The target was CbiE, a subunit of an archaeal precorrin-6y C5,15-methyltransferase (decarboxylating): MIVVGVGCGPGMLTVEAIREIGKARRVYGSRRSIELAREYIPPGCEVVEVMDYSRLGELPDDAVVLSTGDPMLTGLGRYGSRVVPGISSMQVAFARLRLPLDKASIVDAHGRPREMAISETIGELERGKIVFIVADPAFDVKGLARRMRQRGLDCTIAVCEELGYESERIEAGTATSPPEAKSRLFSVVVWREAGR

The starting design was an 80-residue minibinder: MLELSVTRDEEGTLYANIAYTNENGNRIFYVIPLGEEGSAVELFDDFPEEYAEEMKEFFAEYGIEAEFDPETRILTLRRQ

Computed backbone of the complex, before any changes:
């Protein structure tokens, strides 16, 4: 199967992604990924909303599978024989915050004990990294802030909601006054301020 | 056109299958697993509302209550 990144919000398809989607006879994806690619799905193409990702290996070899954001950032890219990259939520968050990607570290919090993701984040911050957290709705921002206070880490925490959509919202705070996530679709960026 | 079926896989999981053709000529497929609690799926905005009654009548023959709310666009399926 060919896995195609469709970006994290409307208007974020690459030309490469548009070209691959335009050749498709059958497209598979989440509701969100299909909506993001919608205007480029060719007439007559079959469109299948995937509700059970455990069965992706049963798809035809010629399947075009849509992945939100970039397929290699906690997406479907590892199942593809070919992968077309997309504009990830990390790229958008770092662009909005004007943070350098060369100092980035990624922590995936999906489907994991919350304390494990927090501990990894703390470790990366102590190594001087800017941490991008792939969060789910249950990610404990206040718990992260408490651990940062306990370790004496003077960092900025940014909650980045609905990146790339009109409803995009970024709230930055500190360990003593942390931001709140108000949407189910968010990521977290944490970094030490320069000269601190 | 609307195409409807009810299928069962090798493990005994019941599926409600819905397919329709939109104005762009795309054939849209939903393959909805039905657990003991039923299922809820938000349909795309190109789903014709007039199909709601046909779905309700078809799935009722299989002991499946199907209700479509045009405001939320949520199709709720419950086993009877």
């Amino acid at each position: 199967m060919i896995v195609v990144g469709v970006g994290c919000g409307p208007g974020m398809l690459t030309v490469e992604a548009i070209r691959e989607i335009g050749k498709a006879r059958r497209v598979y994806g989440s509701r969100r990924s299909i909506e993001l690619a919608r205007e480029y799905i060719p007439p007559g193409c079959e469109v299948v909303e995937v509700m059970d990702y455990s069965r992706l290996g049963e798809l035809p070899d010629d399947a075009v599978v849509l992945s939100t954001g970039d397929p290699m950032l906690t997406g479907l890219g590892r199942y593809g024989s070919r992968v077309v990259p997309g504009i990830s939520s990390m790229q958008v968050a770092f662009a909005r915050l004007r943070l350098p990607l060369d100092k980035a570290s990624i922590v995936d919090a999906h489907g994991r004990p919350r304390e494990m993701a927090i501990s990894e984040t703390i470790g990366e911050l102590e190594r001087g990294k800017i941490v991008f957290i792939v969060a789910d709705p249950a990610f404990d921002v206040k718990g992260l802030a408490r651990r940062m206070r306990q370790r004496g880490l003077d960092c900025t925490i940014a909650v980045c909601e609905e990146l790339g959509y009109e409803s995009e919202r970024i709230e930055a705070g500190t360990a003593t006054s942390p931001p709140e996530a108000k949407s189910r679709l968010f990521s977290v960026v944490v970094w030490r301020e320069a000269g601190r | 056109m609307l195409e409807l079926s009810v299928t069962r896989d090798e493990e005994g999981t019941l599926y409600a299958n819905i397919a329709y053709t939109n104005e762009n000529g795309n054939r849209i497929f939903y393959v909805i697993p039905l657990g003991e609690e039923g299922s809820a799926v938000e349909l795309f905005d190109d789903f014709p509302e007039e199909y709601a009654e046909e779905m309700k009548e078809f799935f009722a023959e299989y002991g499946i209550e199907a209700e479509f709310d045009p405001e939320t666009r949520i199709l709720t399926l419950r086993r009877q």

The site centred on a target strand, Glu46 to Glu49, which paired with the binder's third strand. On one side lay a loop around the target's Pro43, and on the other its Met51 and Arg55. A neighbouring target helix offered Arg31, Ile34, Glu35 and Arg38 to binder residues 42 to 46.

All structures and binding effects here were computed, not measured. Each trial edited the best design so far, called the reference.

Trial 1 was D9T/L43A. The binder's Asp9, in its first strand, formed a salt bridge with the target's Arg55, and the backbone of loop residue Leu43 hydrogen-bonded to Arg31. The predicted verdict was a severely impaired binder. It could not be placed reliably on the target, so no contacts showed which edit was responsible.

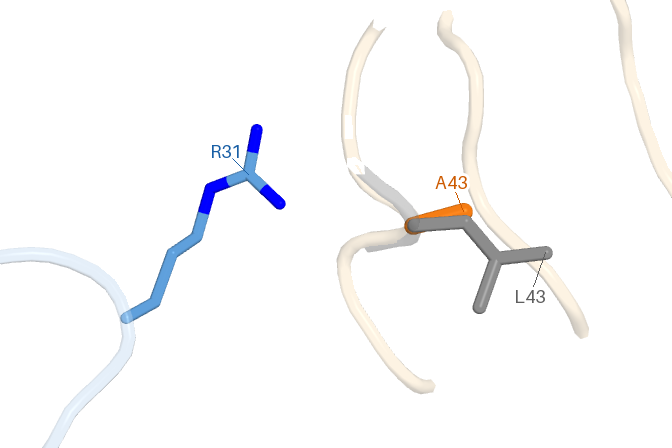
L43A in the reference pose beside the target's Arg31, with the old side chain gray, the new one orange and target residues blue. Throughout, dashed lines are the polar contacts of just the one model drawn; only those that persist from model to model count as bonds in the text.

Trial 2 was N24R/V31P. The binder's loop residue Asn24 rested against the target's Pro43, while Val31, in the pairing strand, grazed Met51. The edits were predicted to improve binding greatly, and the variant became the reference. Arg24 hydrogen-bonded to the target backbone at Arg38 and Ile41, and its own backbone bonded to Gly44. Pro31 settled against Val48, though the binder's Phe29 lost contact with Glu46. Arginine's long reach to backbone carbonyls and proline's compact nonpolar ring may both have helped.

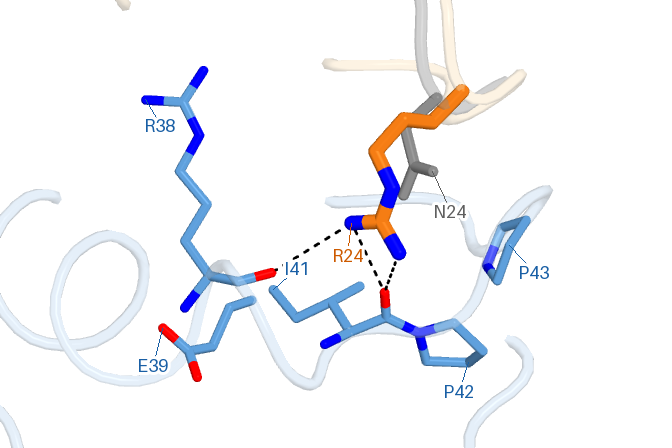
N24R beside the target's Arg38, Glu39, Ile41, Pro42 and Pro43.

Trial 3 was R27K/F44L. The binder's Arg27 paired with the target's Val47 backbone and formed a salt bridge with Glu46, while loop residue Phe44 lay across Arg31, Ile34 and Glu35. The variant was modelled as a worse binder than the reference. Leu44 touched the same helix residues, but Lys27 kept only the backbone pairing. Among other shifts, the binder's Asp46 lost its salt bridge to Arg38. Lost charge pairs or thinner coverage of the helix could explain the decline.

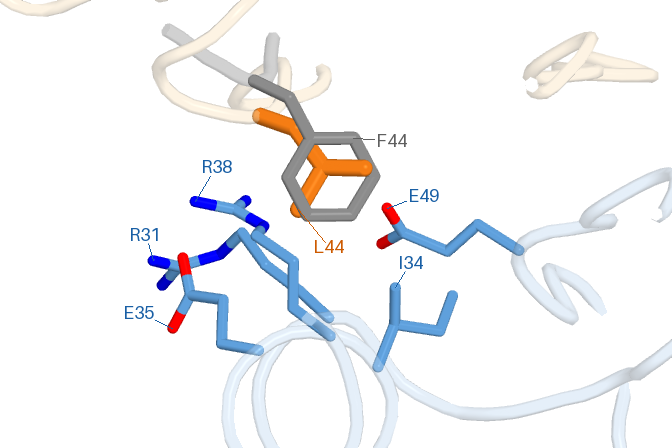
F44L among the target's Arg31, Ile34, Glu35, Arg38 and Glu49.

Trial 4 was D9Q/F29I. The binder's Asp9 paired with Arg55, while Phe29 leaned on the target's Val48 and made backbone bonds to Val47 and Glu49. The prediction was an improvement on the reference, and both edits were carried forward. Gln9 only brushed Arg55, but Ile29 kept the old contacts and, along with the binder's Arg27, now packed against Glu46. Beta-branched isoleucine suits a strand, which may have outweighed the lost salt bridge, though neither edit was tested alone.

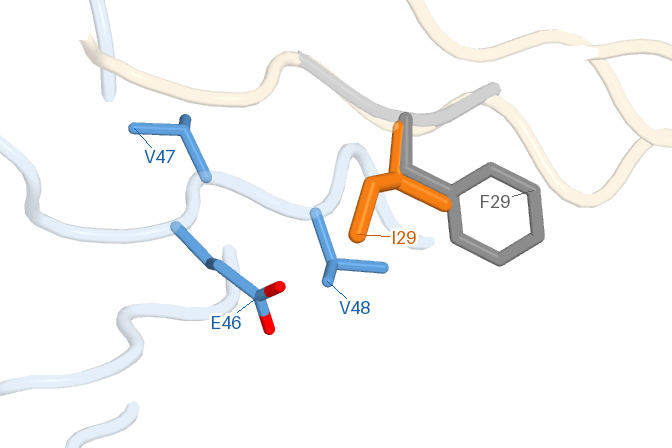
F29I against the target's Glu46, Val47 and Val48.

Trial 5 was Y15W/E42K. Tyr15, in the binder's second strand, hydrogen-bonded to the target's Asp52. Glu42, in the fourth, held Arg31 through packing, a backbone bond and a salt bridge. The computed verdict was an impaired binder. Trp15 hardly reached Asp52, and Lys42 put a positive charge beside Arg31. Both the missing hydroxyl and the repulsion were plausible costs.

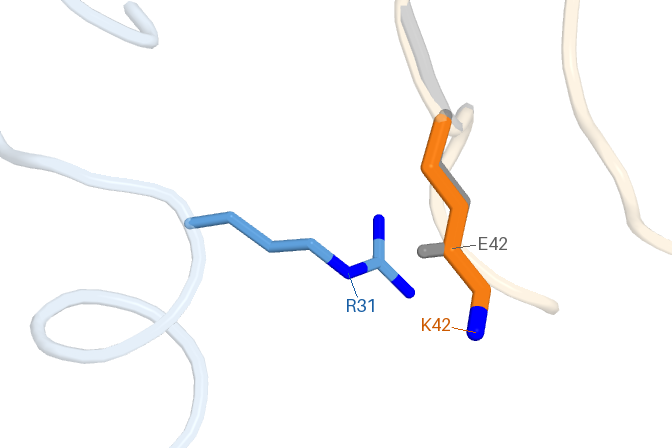
E42K next to the target's Arg31.

Trial 6 was E11D/L43E, both in binder loops. Glu11 formed a salt bridge with the target's Arg55, and Leu43 made its backbone bond to Arg31. The pair was expected to impair binding severely, and no dependable pose emerged. Since that bond needs no particular side chain, leucine may instead have supported the binder's own loop.

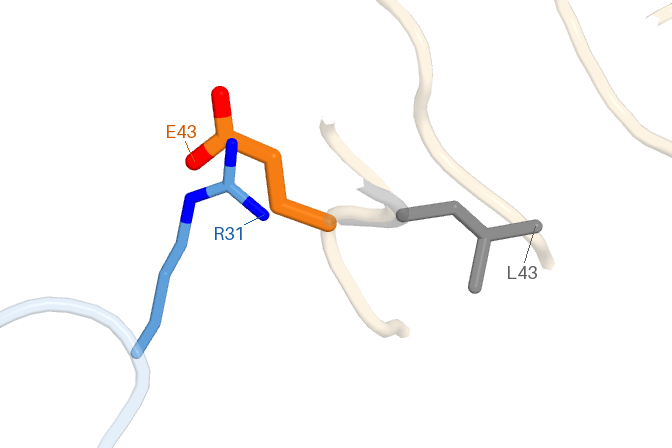
L43E in the reference pose beside the target's Arg31.

Trial 7 was E11V/R24I. The binder's Glu11 paired with Arg55, and Arg24 gripped the target backbone at Arg38, Ile41 and Gly44. This variant was a far worse predicted binder than the reference, and its placement was uncertain. Neither new side chain can form hydrogen bonds or salt bridges, so polar anchors were probably lost.

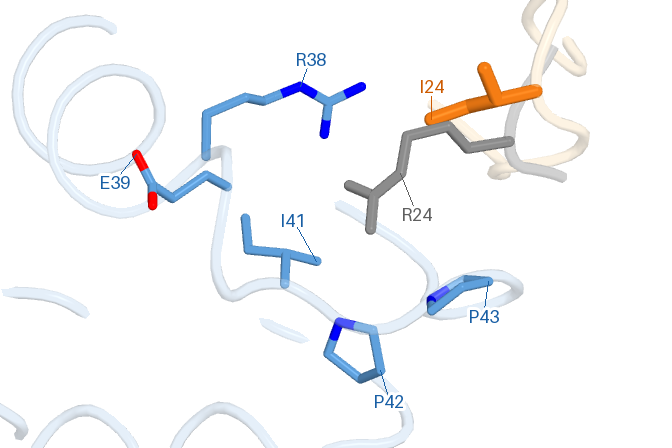
R24I in the reference pose near the target's Arg38, Glu39 and Ile41 to Pro43.

Trial 8 was I28V/F44P. The binder's strand residue Ile28 sat against the target's Val47, and Phe44 covered the helix. The computed result was a large regression, with no trustworthy pose. Both edits removed nonpolar bulk, and proline may also have distorted the loop.

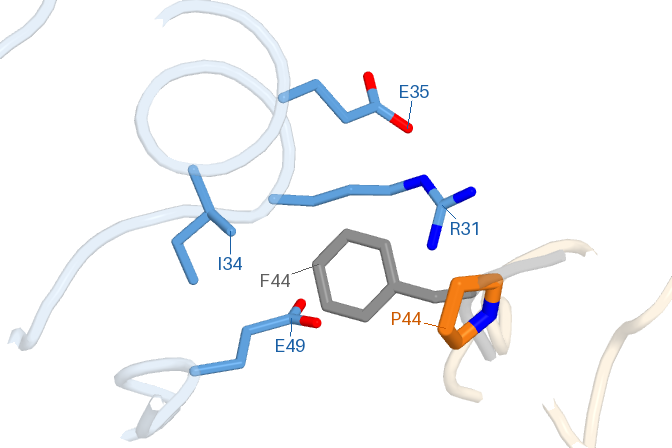
F44P in the reference pose among the target's Arg31, Ile34, Glu35 and Glu49.

Trial 9 was N26L/E42V. Asn26, early in the binder's pairing strand, hydrogen-bonded to the target backbone at Pro42 and Cys45, while Glu42 held Arg31. The modelled verdict was a badly impaired binder. The pose was unreliable, perhaps because nonpolar side chains could satisfy neither polar site.

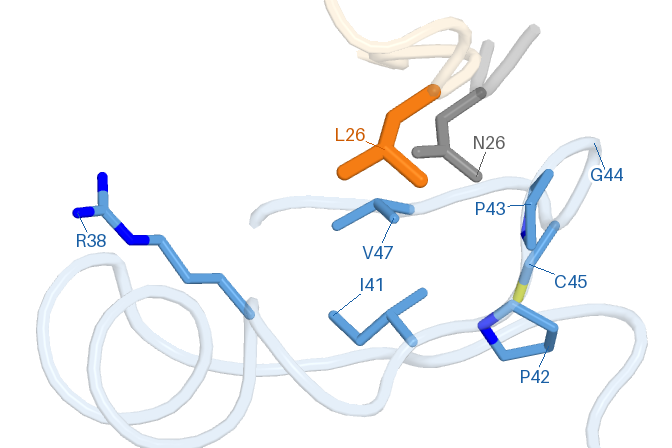
N26L near the target's Arg38, Ile41 to Cys45, and Val47.

Trial 10 was E11D/I32P. The binder's Glu11 paired with Arg55, and Ile32, in the pairing strand, lightly touched the target's Met51. These edits were predicted to weaken binding sharply. Yet Asp11 kept the salt bridge and Pro32 packed against Met51, so the contacts did not explain the drop. Proline lacks a backbone NH, which the binder's own sheet may have needed at this position.

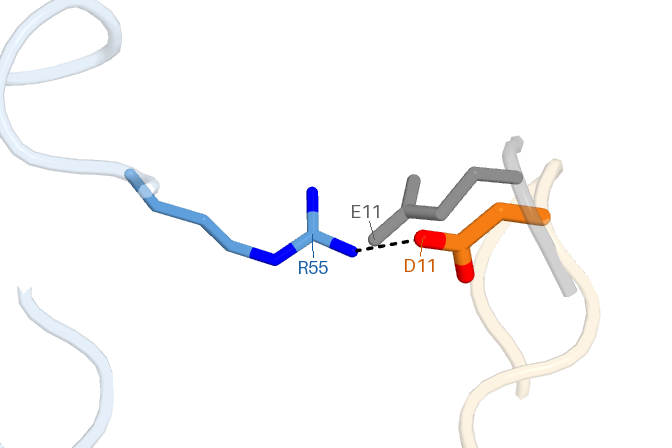
E11D beside the target's Arg55.

Trial 11 was I29L/P31E. The binder's Ile29 lay against the target's Glu46 and Val48, and Pro31 also met Val48. The variant was computed to bind less well than the reference. Leu29 kept its backbone bonds and Val48 contact, but it and Arg27 stopped packing against Glu46, while Glu31 merely skimmed Met51. Looser packing along the strand was the likely cause.

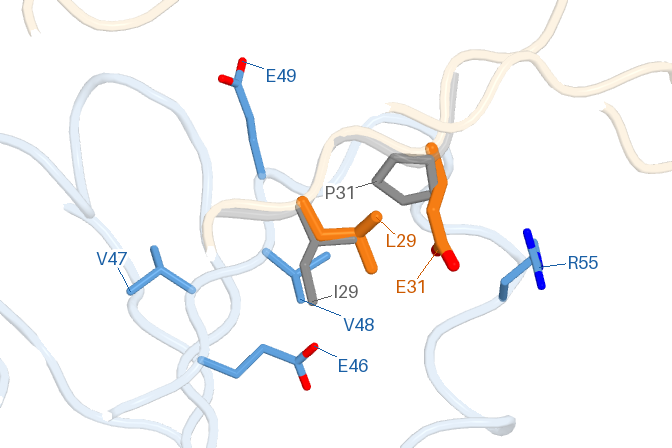
I29L/P31E along the target's Glu46 to Glu49 and Arg55.

Trial 12 was Y30I/F44Q. The binder's strand residue Tyr30 rested on the target's Glu49 and Met51, and Phe44 on the helix. The prediction was a steep regression from the reference. The binder moved, with Gln44 bonding to the target's Arg169 and Lys182, and Ile30 grazing Glu168 and Arg169. Losing both aromatic rings probably left too little to hold the original site.

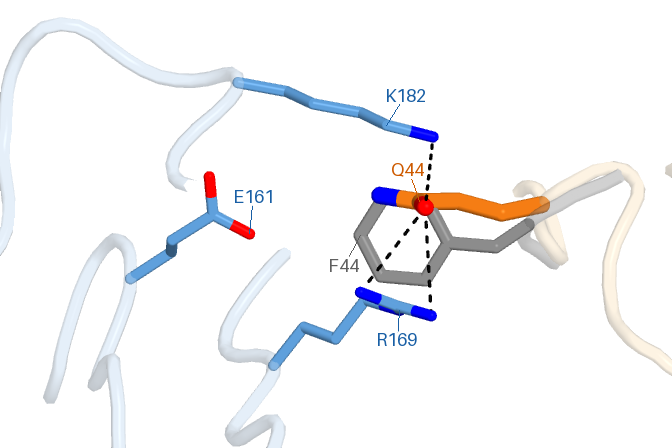
F44Q, with the binders superimposed, near the target's Glu161, Arg169 and Lys182.

Trial 13 was G25Y/E42Q. Gly25, at the start of the binder's pairing strand, scarcely met the target's Gly44, while Glu42 held Arg31. The predicted verdict was a roughly equivalent binder, so the reference stayed. Tyr25 only brushed Gly44 and Cys45, and Gln42 replaced the salt bridge with a hydrogen bond. This suggested that a neutral acceptor of the same length could serve Arg31.

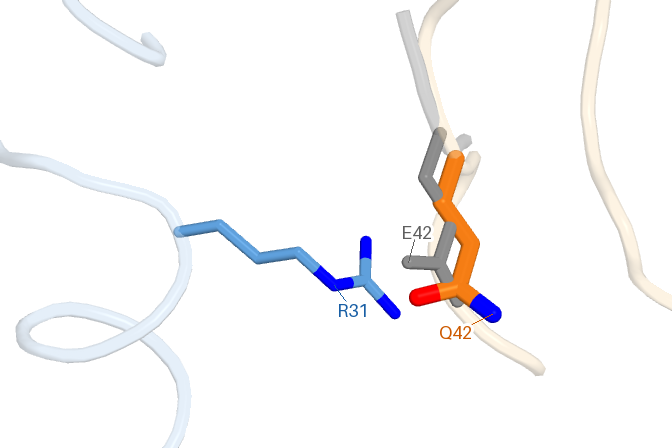
E42Q next to the target's Arg31.

Trial 14 was I28L/D46W. The binder's Ile28 touched the target's Val47, and loop residue Asp46 formed a salt bridge with Arg38. The edits were expected to impair binding. Leu28 still met Val47, while Trp46 lay against Arg38, where packing may have been a poor substitute for charge pairing.

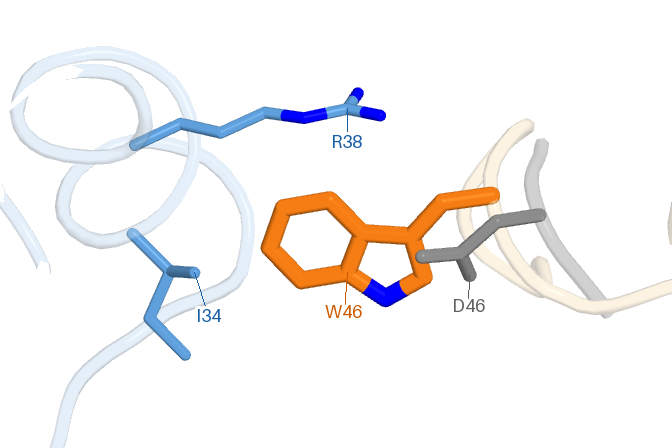
D46W beside the target's Ile34 and Arg38.

Trial 15 was R27W/E42D. The binder's Arg27 engaged Glu46 and Val47, despite sitting near the target's like-charged Arg26, and Glu42 held Arg31. The variant was a worse modelled binder than the reference. It took a different pose, with Trp27 making a backbone bond to the target's Ala172 and Asp42 finding no steady partner. Removing one charge and shortening the reach of another may have loosened the original site.

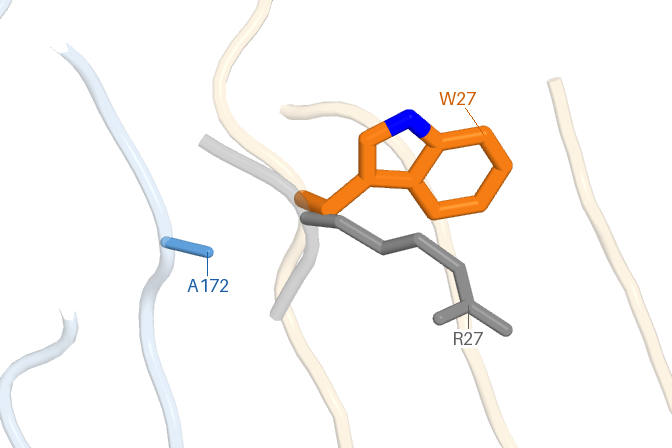
R27W, with the binders superimposed, beside the target's Ala172.

Trial 16 was N26F/Y30R. The binder's Asn26 bonded to the target's Pro42 and Cys45, and Tyr30 covered Glu49 and Met51. The computed outcome was a large regression, without a credible pose. Phenylalanine cannot reproduce asparagine's side-chain bonds, a possible cause alongside the loss of tyrosine's ring.

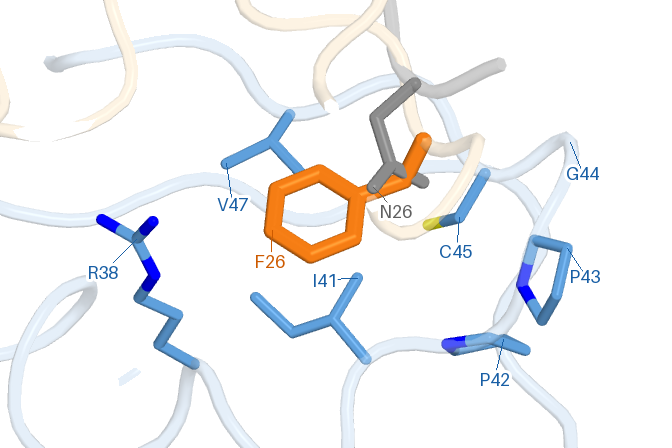
N26F near the target's Arg38, Ile41 to Cys45, and Val47.

The best design overall came from trial 4, carried D9Q/N24R/F29I/V31P, and was predicted to bind far better than the start: MLELSVTRQEEGTLYANIAYTNERGNRIIYPIPLGEEGSAVELFDDFPEEYAEEMKEFFAEYGIEAEFDPETRILTLRRQ

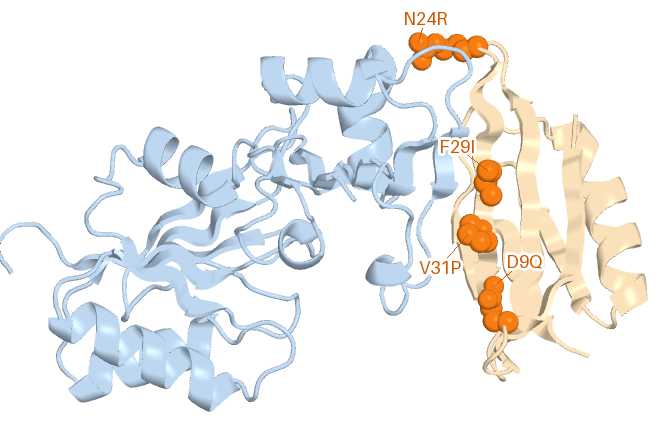
The final complex, with the target pale blue, the binder pale orange and side chains that differ from the start as orange spheres.

Because edits came in pairs, preferences at single positions remained inferences. The predictions favored a binder strand paired with the target's Val47 and Glu49, carrying isoleucines at 28 and 29, tyrosine at 30 and proline at 31. Next to these, they favored the binder's Arg24 and Asn26 as hydrogen-bond partners for the target backbone, and Arg27 opposite Glu46. Facing the helix, they favored glutamate or glutamine at 42 for Arg31, leucine at 43, an aromatic ring at 44 and an acid at 46 for Arg38. The binder's Glu11 and Tyr15 added polar contacts to Arg55 and Asp52.

The predictions disfavored nonpolar replacements for the polar anchors, a positive or shorter side chain at 42, alanine or glutamate at 43, loss of the rings at 30 and 44, and proline at 32.